The target was an Asp23/Gls24 family envelope stress response protein from Lawsonella, possibly a single domain of it: MTTVPFTLTDDLAAQLAAAVSQVPGVDHLDGGRFGETSTYTPTGIVKGISYDADTRRIRVAIAVRWPHNLIKVAQAVRRALYRGVPVPIDVYINDLVVPAAESHT

The starting binder was a nanobody of 119 residues: QVKLQESGGGLVQPGGSLRLSCASSVPVSSFSVVGWYRQAPGKQRELVAGISSRGNTGYADSVKGRFTISRDDAKNTVFLQMNSLTTEDTAVYYCNAIENVRGILKDYWGQGTQVTVSS

Predicted complex (target, then binder):
């Protein structure tokens, strides 16, 4: 049986990152404490997007902006990306971020 | 099987303090975010404070400067220190935790603890 493996190209990783960043409540893509959810490209690192070839799943890791509902934001991220890739997408929440206006003083 | 149990609620006079505890049956370090919510009679449940696994904290404007969220990984407990309490702080307080479980986000809720601020 011959399979054609999915490859997370630099262009696709950048497209997914852009789409994630537009979802309301996403503060930023977050590659984890050790960069474990990142895609290296010739022009830099796409943080918060990675592909696991063994499980054939894309991981998307985000920080959610206070006071958005964490689970609803993650669900919206999954919905925004679902049609753009032929593999399942796992969404992880790595952090909570308070907007600068609420974190001052 | 994750269980959250709130404690520390009660009756307190205006200006007083309470410390709420949220004890977890699993290490609190396994949660990406733990939050305190409250619900007053006739109102929607509102997010009061949150703490991430990285120690980042957020507070609702109505409690900022008066409440402090913290966690103690050794005790598997998240705390909410509530100072300068007013009658508007009267509510049932709930602990909520978010866990990343292999592509599934799970949230867990405690049963709640009553806080009543009255003369």
């Amino acid at each position: 049986m011959t399979t054609v493996p999915f490859t997370l190209t630099d262009d696709l990783a950048a497209q997914l990152a852009a789409a994630v960043s537009q979802v309301p409540g996403v503060d930023h893509l977050d590659g984890g404490r050790f960069g474990e959810t990142s895609t290296y490209t010739p022009t830099g690192i796409v943080k918060g997007i990675s592909y696991d070839a063994d499980t054939r799943r894309i991981r998307v890791a985000i920080a959610v902006r206070w006071p958005h509902n964490l689970i609803k934001v993650a669900q919206a991220v999954r919905r925004a990306l679902y049609r753009g890739v032929p593999v399942p997408i796992d969404v992880y929440i790595n952090d909570l971020v308070v907007p600068a206006a609420e974190s001052h003083t | 099987q994750v269980k959250l149990q709130e404690s520390g609620g009660g009756l307190v006079q205006p200006g007083g303090s309470l410390r709420l505890s949220c004890a977890s049956s699993v290490p609190v370090s396994s949660f990406s975010v733990v939050g305190w919510y409250r619900q007053a009679p006739g109102k929607q449940r509102e997010l009061v404070a949150g703490i991430s696994s990285r120690g980042n904290t957020g507070y609702a404007d109505s409690v900022k400067g008066r409440f402090t969220i913290s966690r103690d990984d050794a005790k598997n407990t998240v705390f909410l220190q509530m100072n300068s309490l007013t009658t508007e702080d009267t509510a049932v307080y709930y602990c909520n935790a978010i866990e990343n479980v292999r592509g599934i986000l799970k949230d867990y809720w405690g049963q709640g603890t009553q806080v009543t601020v009255s003369s």

The site centered on the target's segment from Y92 to L96, flanked by helical L70 and I71 and loop residues including D30, R33 and W66. The binder's CDR1 and CDR3 covered the hydrophobic side, while CDR2 gathered around the target's D95. Residues are numbered sequentially along each chain, without an antibody numbering scheme.

Every structure and outcome here was computed, and none was measured in a laboratory. Each mutant was built from, and compared with, the best design up to that point, called the incumbent.

The binder bearing R to Y at position 54 and N to I at position 100 was predicted to engage the target far less tightly than the incumbent. In CDR2, R54 had formed salt bridges with the target's D30 and D95. In CDR3, N100 had rested against the target's Y92 and hydrogen-bonded to the backbone of I93. Tyrosine lacks the charge and isoleucine the amide, so either could have been responsible. No reliable pose emerged.

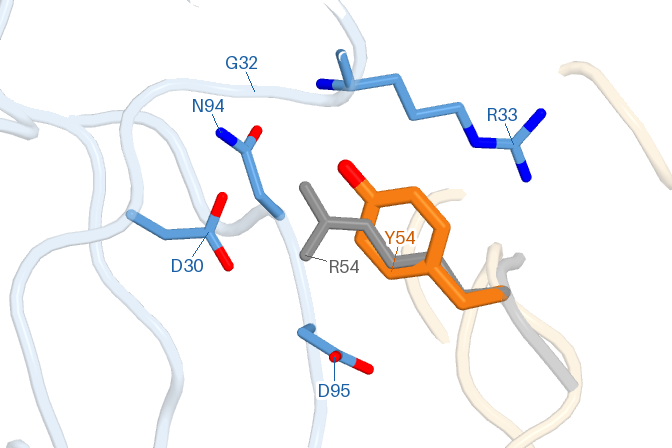
R to Y at position 54, laid onto the earlier pose near the target's D30, R33 and D95, with the old side chain gray, the new one orange and target residues blue. Dashes in these pictures mark polar contacts in a single prediction; the discussion ignores those that don't recur across predictions.

With T to Y at position 57 and N to Y at position 100, binding was expected to decrease sharply. The binder's T57 had only grazed the target's V98, whereas N100 had held a backbone hydrogen bond. The mutant could not be placed with confidence, and the effects of the two large rings could not be separated.

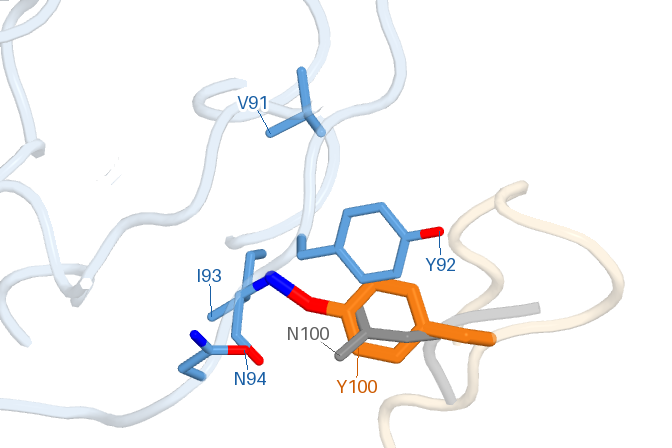
N to Y at position 100, beside the target's Y92, I93 and N94.

In silico, S to H at position 52 brought a steep decline in affinity. This CDR2 serine had lain against the target's D95 and hydrogen-bonded to it. Histidine can also donate a hydrogen bond, but its ring probably needed more room than this close contact allowed. The complex no longer had a dependable pose.

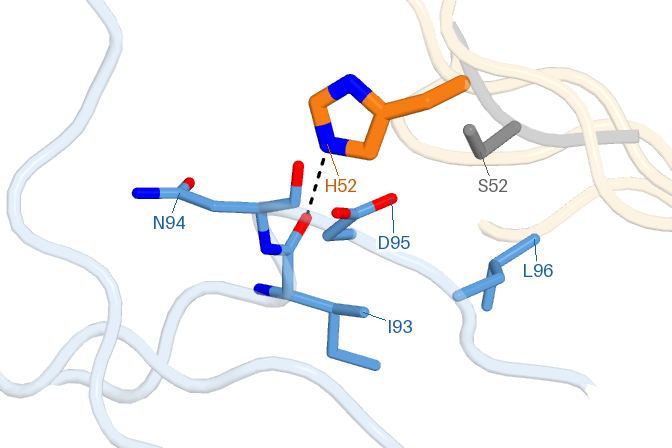
S to H at position 52, near the target's N94, D95 and L96.

The mutant with V to A at position 33 and G to Q at position 58 showed a large predicted loss in affinity. V33, in CDR1, had packed against the target's L70 and L96, while the binder's G58 had skimmed W66, L96 and V98. Alanine may have left a cavity, or glutamine may have crowded the surface. Without a credible pose, the cause stayed open.

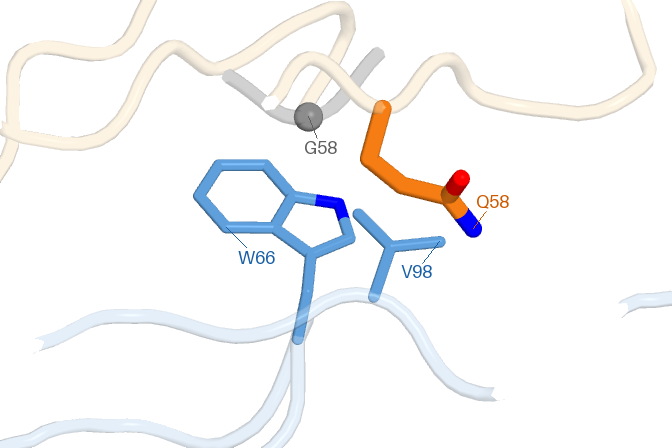
G to Q at position 58, with the target's W66 and V98.

Carrying V to L at position 33 and N to W at position 56, the binder was modelled as engaging far less tightly, and its placement became uncertain. Leucine kept the hydrophobic character of V33 but changed its size and branching. Tryptophan replaced a CDR2 amide that had hydrogen-bonded to the target's D95. Poor fit at either position was plausible.

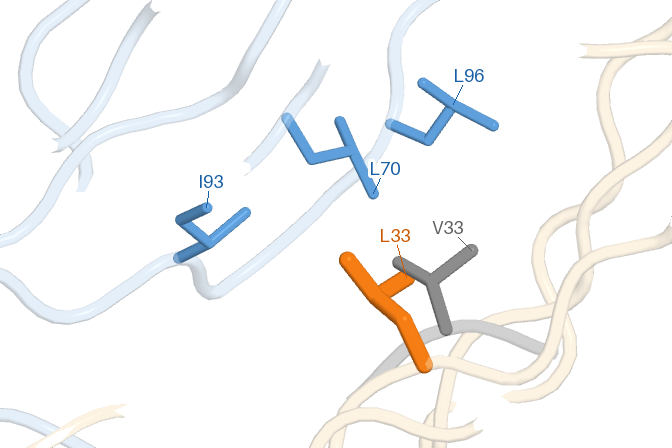
V to L at position 33, among the target's L70, I93 and L96.

Once R to W at position 54 was introduced alone, binding was expected to fall greatly. No trustworthy pose remained. Although the arginine had sat near the target's like-charged R33, its salt bridges to D30 and D95 apparently mattered more, and a bulky neutral ring could not stand in for it.

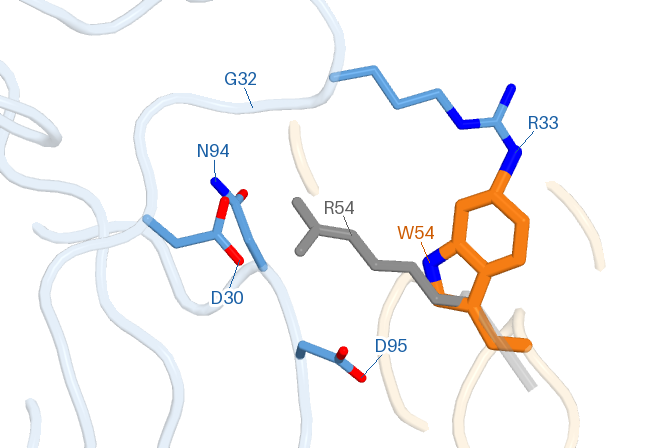
R to W at position 54, near the target's D30, R33 and D95.

With S to G at position 53 and G to A at position 58, computed affinity was about on par with the incumbent's. A backbone hydrogen bond from the binder's position 53 to the target's R33 disappeared, while the new methyl group at 58 settled against W66 and L96. These effects may have cancelled, or both may have been minor. The substitutions were not kept.

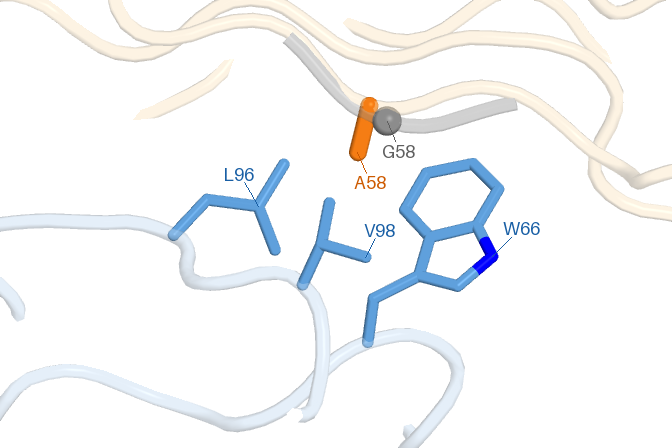
G to A at position 58, facing the target's W66, L96 and V98.

The mutant with E to R at position 99 and K to E at position 106 gave a predicted gain in affinity. Neither CDR3 position touched the target steadily, before or after. Elsewhere, the binder's N56 gained a hydrogen bond to the backbone of the target's L96, and the backbone of G103 gained one to the target's Y92. The exchange of charges may have adjusted the loop, but direct contacts did not explain the gain. Both substitutions were carried forward in the new incumbent.

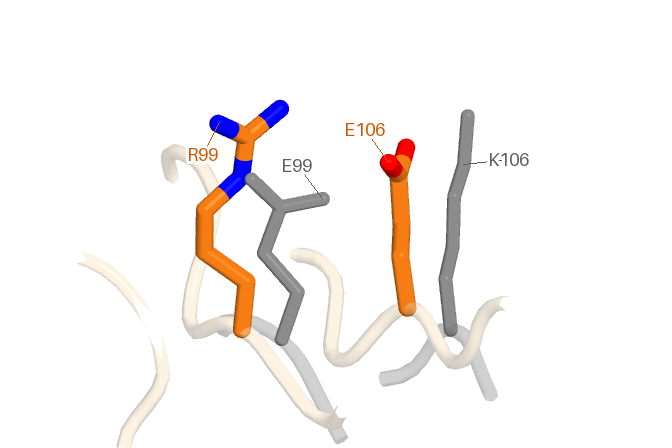
E to R at position 99 and K to E at position 106, with no target residue close enough to be drawn.

The binder bearing S to F at position 53 and N to L at position 56 was predicted to hold the target much less tightly. S53 had only brushed the target's R33 and N94, but N56 had hydrogen-bonded to both D95 and the backbone of L96. Leucine's side chain could make neither bond, and phenylalanine may have been too large. No convincing pose was found.

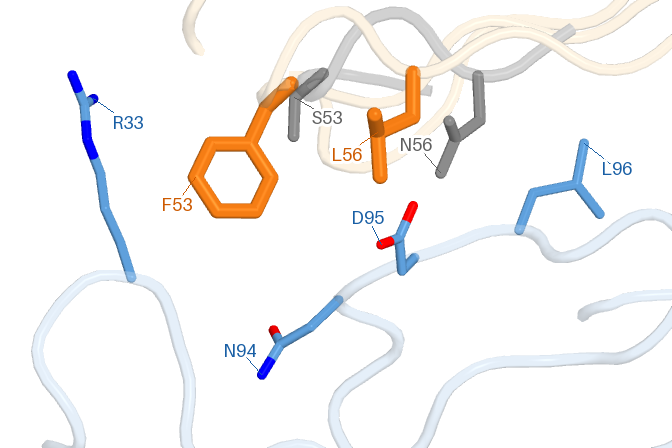
S to F at position 53 and N to L at position 56, near the target's R33, D95 and L96.

After R to I at position 102, binding was expected to increase greatly. This CDR3 arginine had made only glancing contact with the target's Y92. Isoleucine packed against the target's R57 and D90, and the backbone of the binder's G103 switched its hydrogen bond from Y92 to D90. Charged side chains have nonpolar stems on which a hydrophobic residue can rest, and removing a positive charge probably eased the approach to R57. This mutant became the incumbent.

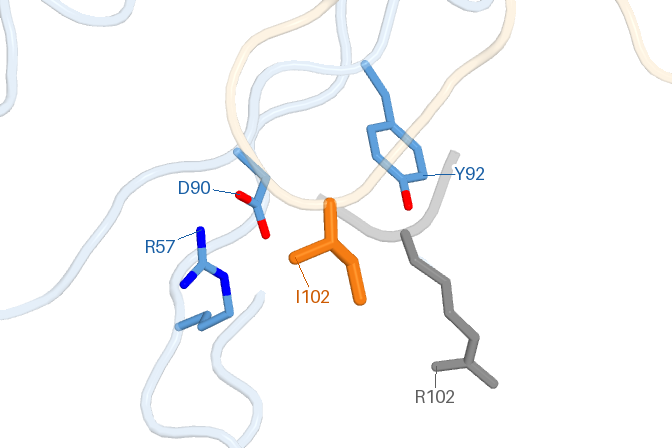
R to I at position 102, with the target's R57, D90 and Y92.

In silico, affinity declined with R to H at position 54. The histidine packed against the target's R33 and D95 and hydrogen-bonded to the backbone of N94, but both salt bridges were gone. As with tyrosine and tryptophan, a largely neutral ring seemed a poor replacement for a long cation facing two carboxylates.

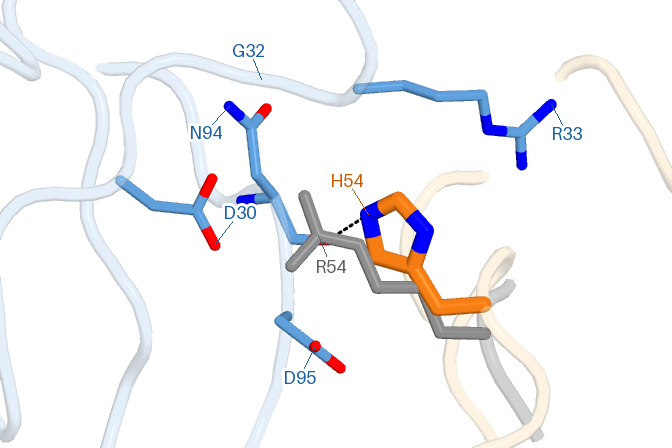
R to H at position 54, among the target's D30, R33, N94 and D95.

The mutant with I to L at position 98 and L to V at position 105 showed essentially no change in predicted affinity. Both lay in CDR3. Leucine at 98 preserved the packing on the target's L70 and I71. Valine at 105 kept I93 and lost I71, and its backbone paired with that of the target's V91, as did the backbone of G103. The binder's I104 gained contact with the target's A74 and Q75, while I102 left D90. The loop seemed to have traded one arrangement for an equivalent one, and the incumbent stayed.

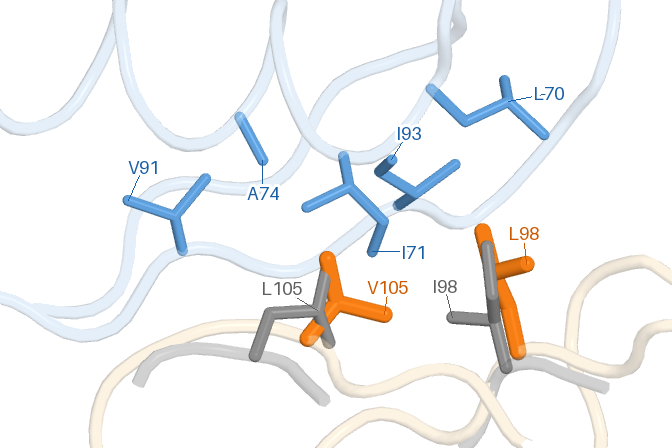
L to V at position 105 and I to L at position 98, with the target's L70, I71, V91 and I93.

Bearing I to L at position 98 and G to R at position 103, the binder was predicted to engage far less tightly. L98 still packed on the target's L70 and I71 and also reached I93. The new arginine lay against the target's R57, positive beside positive. The backbone bond from position 103 to D90 vanished, as did the packing of the binder's I102. Since L98 had been tolerated in the previous mutant, arginine was the likelier cause.

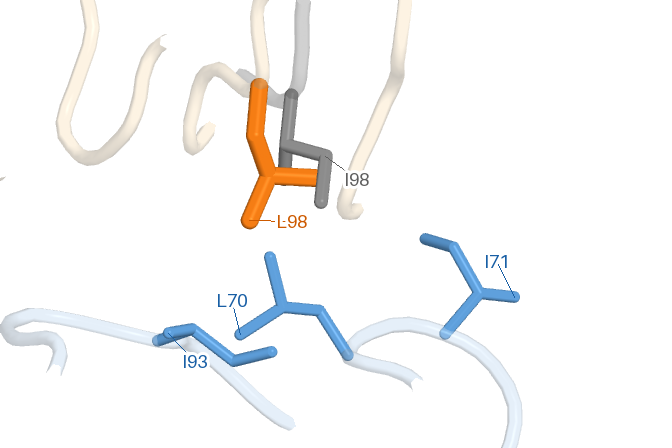
I to L at position 98, beside the target's L70, I71 and I93.

When N to Y at position 100 was made alone, binding was expected to drop steeply. In the incumbent, N100 packed on the target's Y92 and hydrogen-bonded to N94 and the backbone of I93. The mutant had no reliable pose, suggesting that a large ring could not reproduce the amide's closely placed bonds.

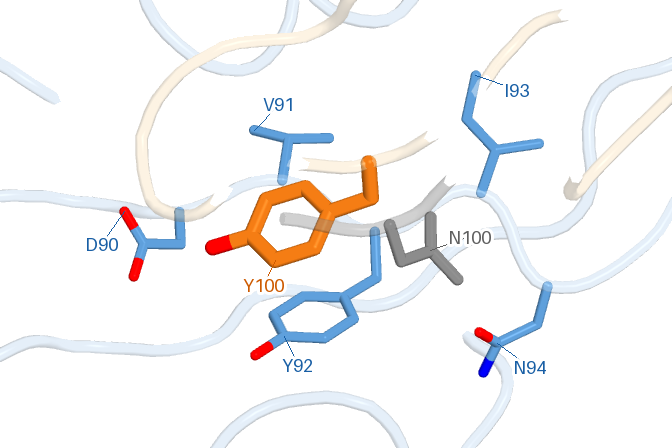
N to Y at position 100, along the target's segment from D90 to N94.

Computed affinity also declined greatly with N to D at position 100, and the pose again became uncertain. Aspartate has nearly the shape of asparagine, but it is negatively charged and cannot donate a side-chain hydrogen bond. Size alone therefore seemed insufficient: the target's backbone probably called for a neutral donor here.

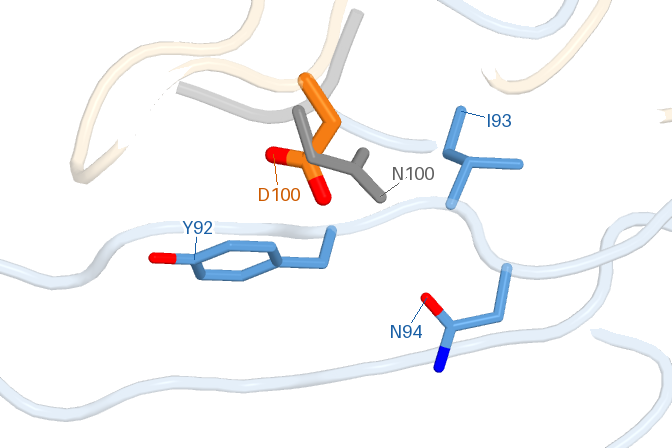
N to D at position 100, next to the target's Y92, I93 and N94.

The mutant with N to E at position 56 and L to S at position 105 gave a predicted loss in affinity. Glutamate replaced a hydrogen bond to the target's D95 with a neighboring like charge, and the binder's R54 stopped packing on D95. Serine lost the target's I71, though it kept I93 and bonded to the backbone at V91 and I93. CDR3 shifted much as it had with valine, with I102 again leaving the target's D90. Repulsion and reduced hydrophobic contact could both have contributed.

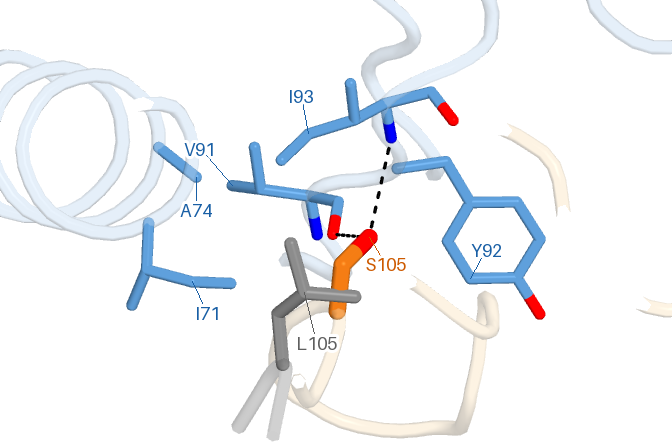
L to S at position 105, near the target's I71, V91 and I93.

The binder bearing S to Y at position 52 and D to N at position 107 was modelled as engaging much less tightly, with no dependable pose. D107, in CDR3, had rested on the target's I71, and asparagine preserved its size. Tyrosine, like histidine earlier, probably crowded the target's D95, although this pair did not isolate that effect.

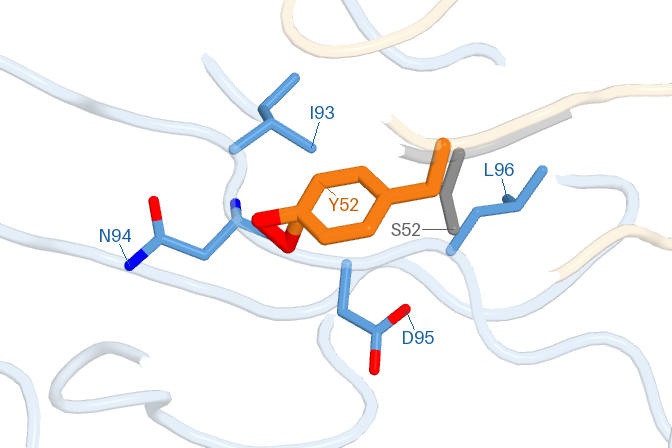
S to Y at position 52, near the target's N94, D95 and L96.

With N to V at position 100 and G to K at position 103, binding was expected to decrease sharply. Valine removed the amide that had bonded to the target's I93 and N94. Lysine put a positive charge where arginine had earlier met the target's R57. Either could explain why no confident placement emerged.

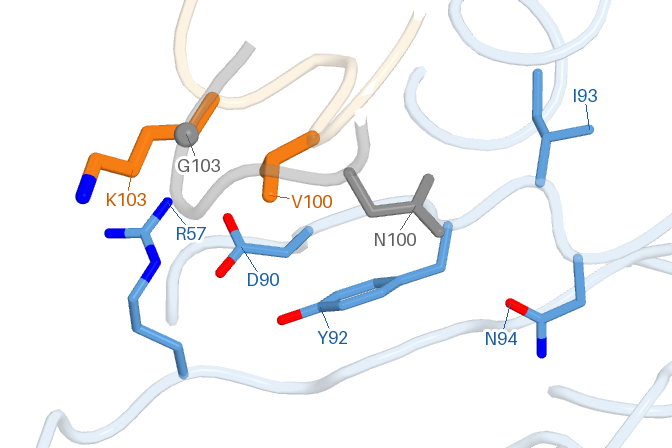
G to K at position 103 and N to V at position 100, with the target's R57, D90, Y92 and I93.

The best design overall combined E to R at position 99, R to I at position 102 and K to E at position 106. It had a confidently modelled interface and was predicted to bind far better than the starting nanobody: QVKLQESGGGLVQPGGSLRLSCASSVPVSSFSVVGWYRQAPGKQRELVAGISSRGNTGYADSVKGRFTISRDDAKNTVFLQMNSLTTEDTAVYYCNAIRNVIGILEDYWGQGTQVTVSS

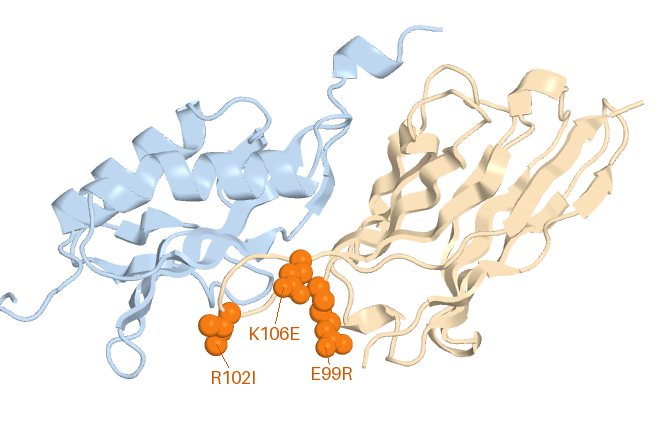
The whole final complex, with the target pale blue, the binder pale orange and the side chains that differ from the start as orange spheres.

The predictions favored a binder that met the target's D95 with a small hydroxyl at position 52, an arginine at 54 that also reached D30, and a neutral amide at 56. Along the target's Y92 to N94, they favored asparagine at 100. The hydrophobic patch of L70, I71, I93 and L96 was covered by the binder's valine at 33 and aliphatic residues at 98 and 105, where leucine and valine together were tolerated. Near the target's R57 and D90, the predictions favored isoleucine at 102 beside glycine at 103, supported by R99 and E106, which helped as a pair without steady target contact. They disfavored rings at 52 and 54, every replacement tried at 100 and, on the evidence of paired substitutions, an acid at 56 or a positive side chain at 103.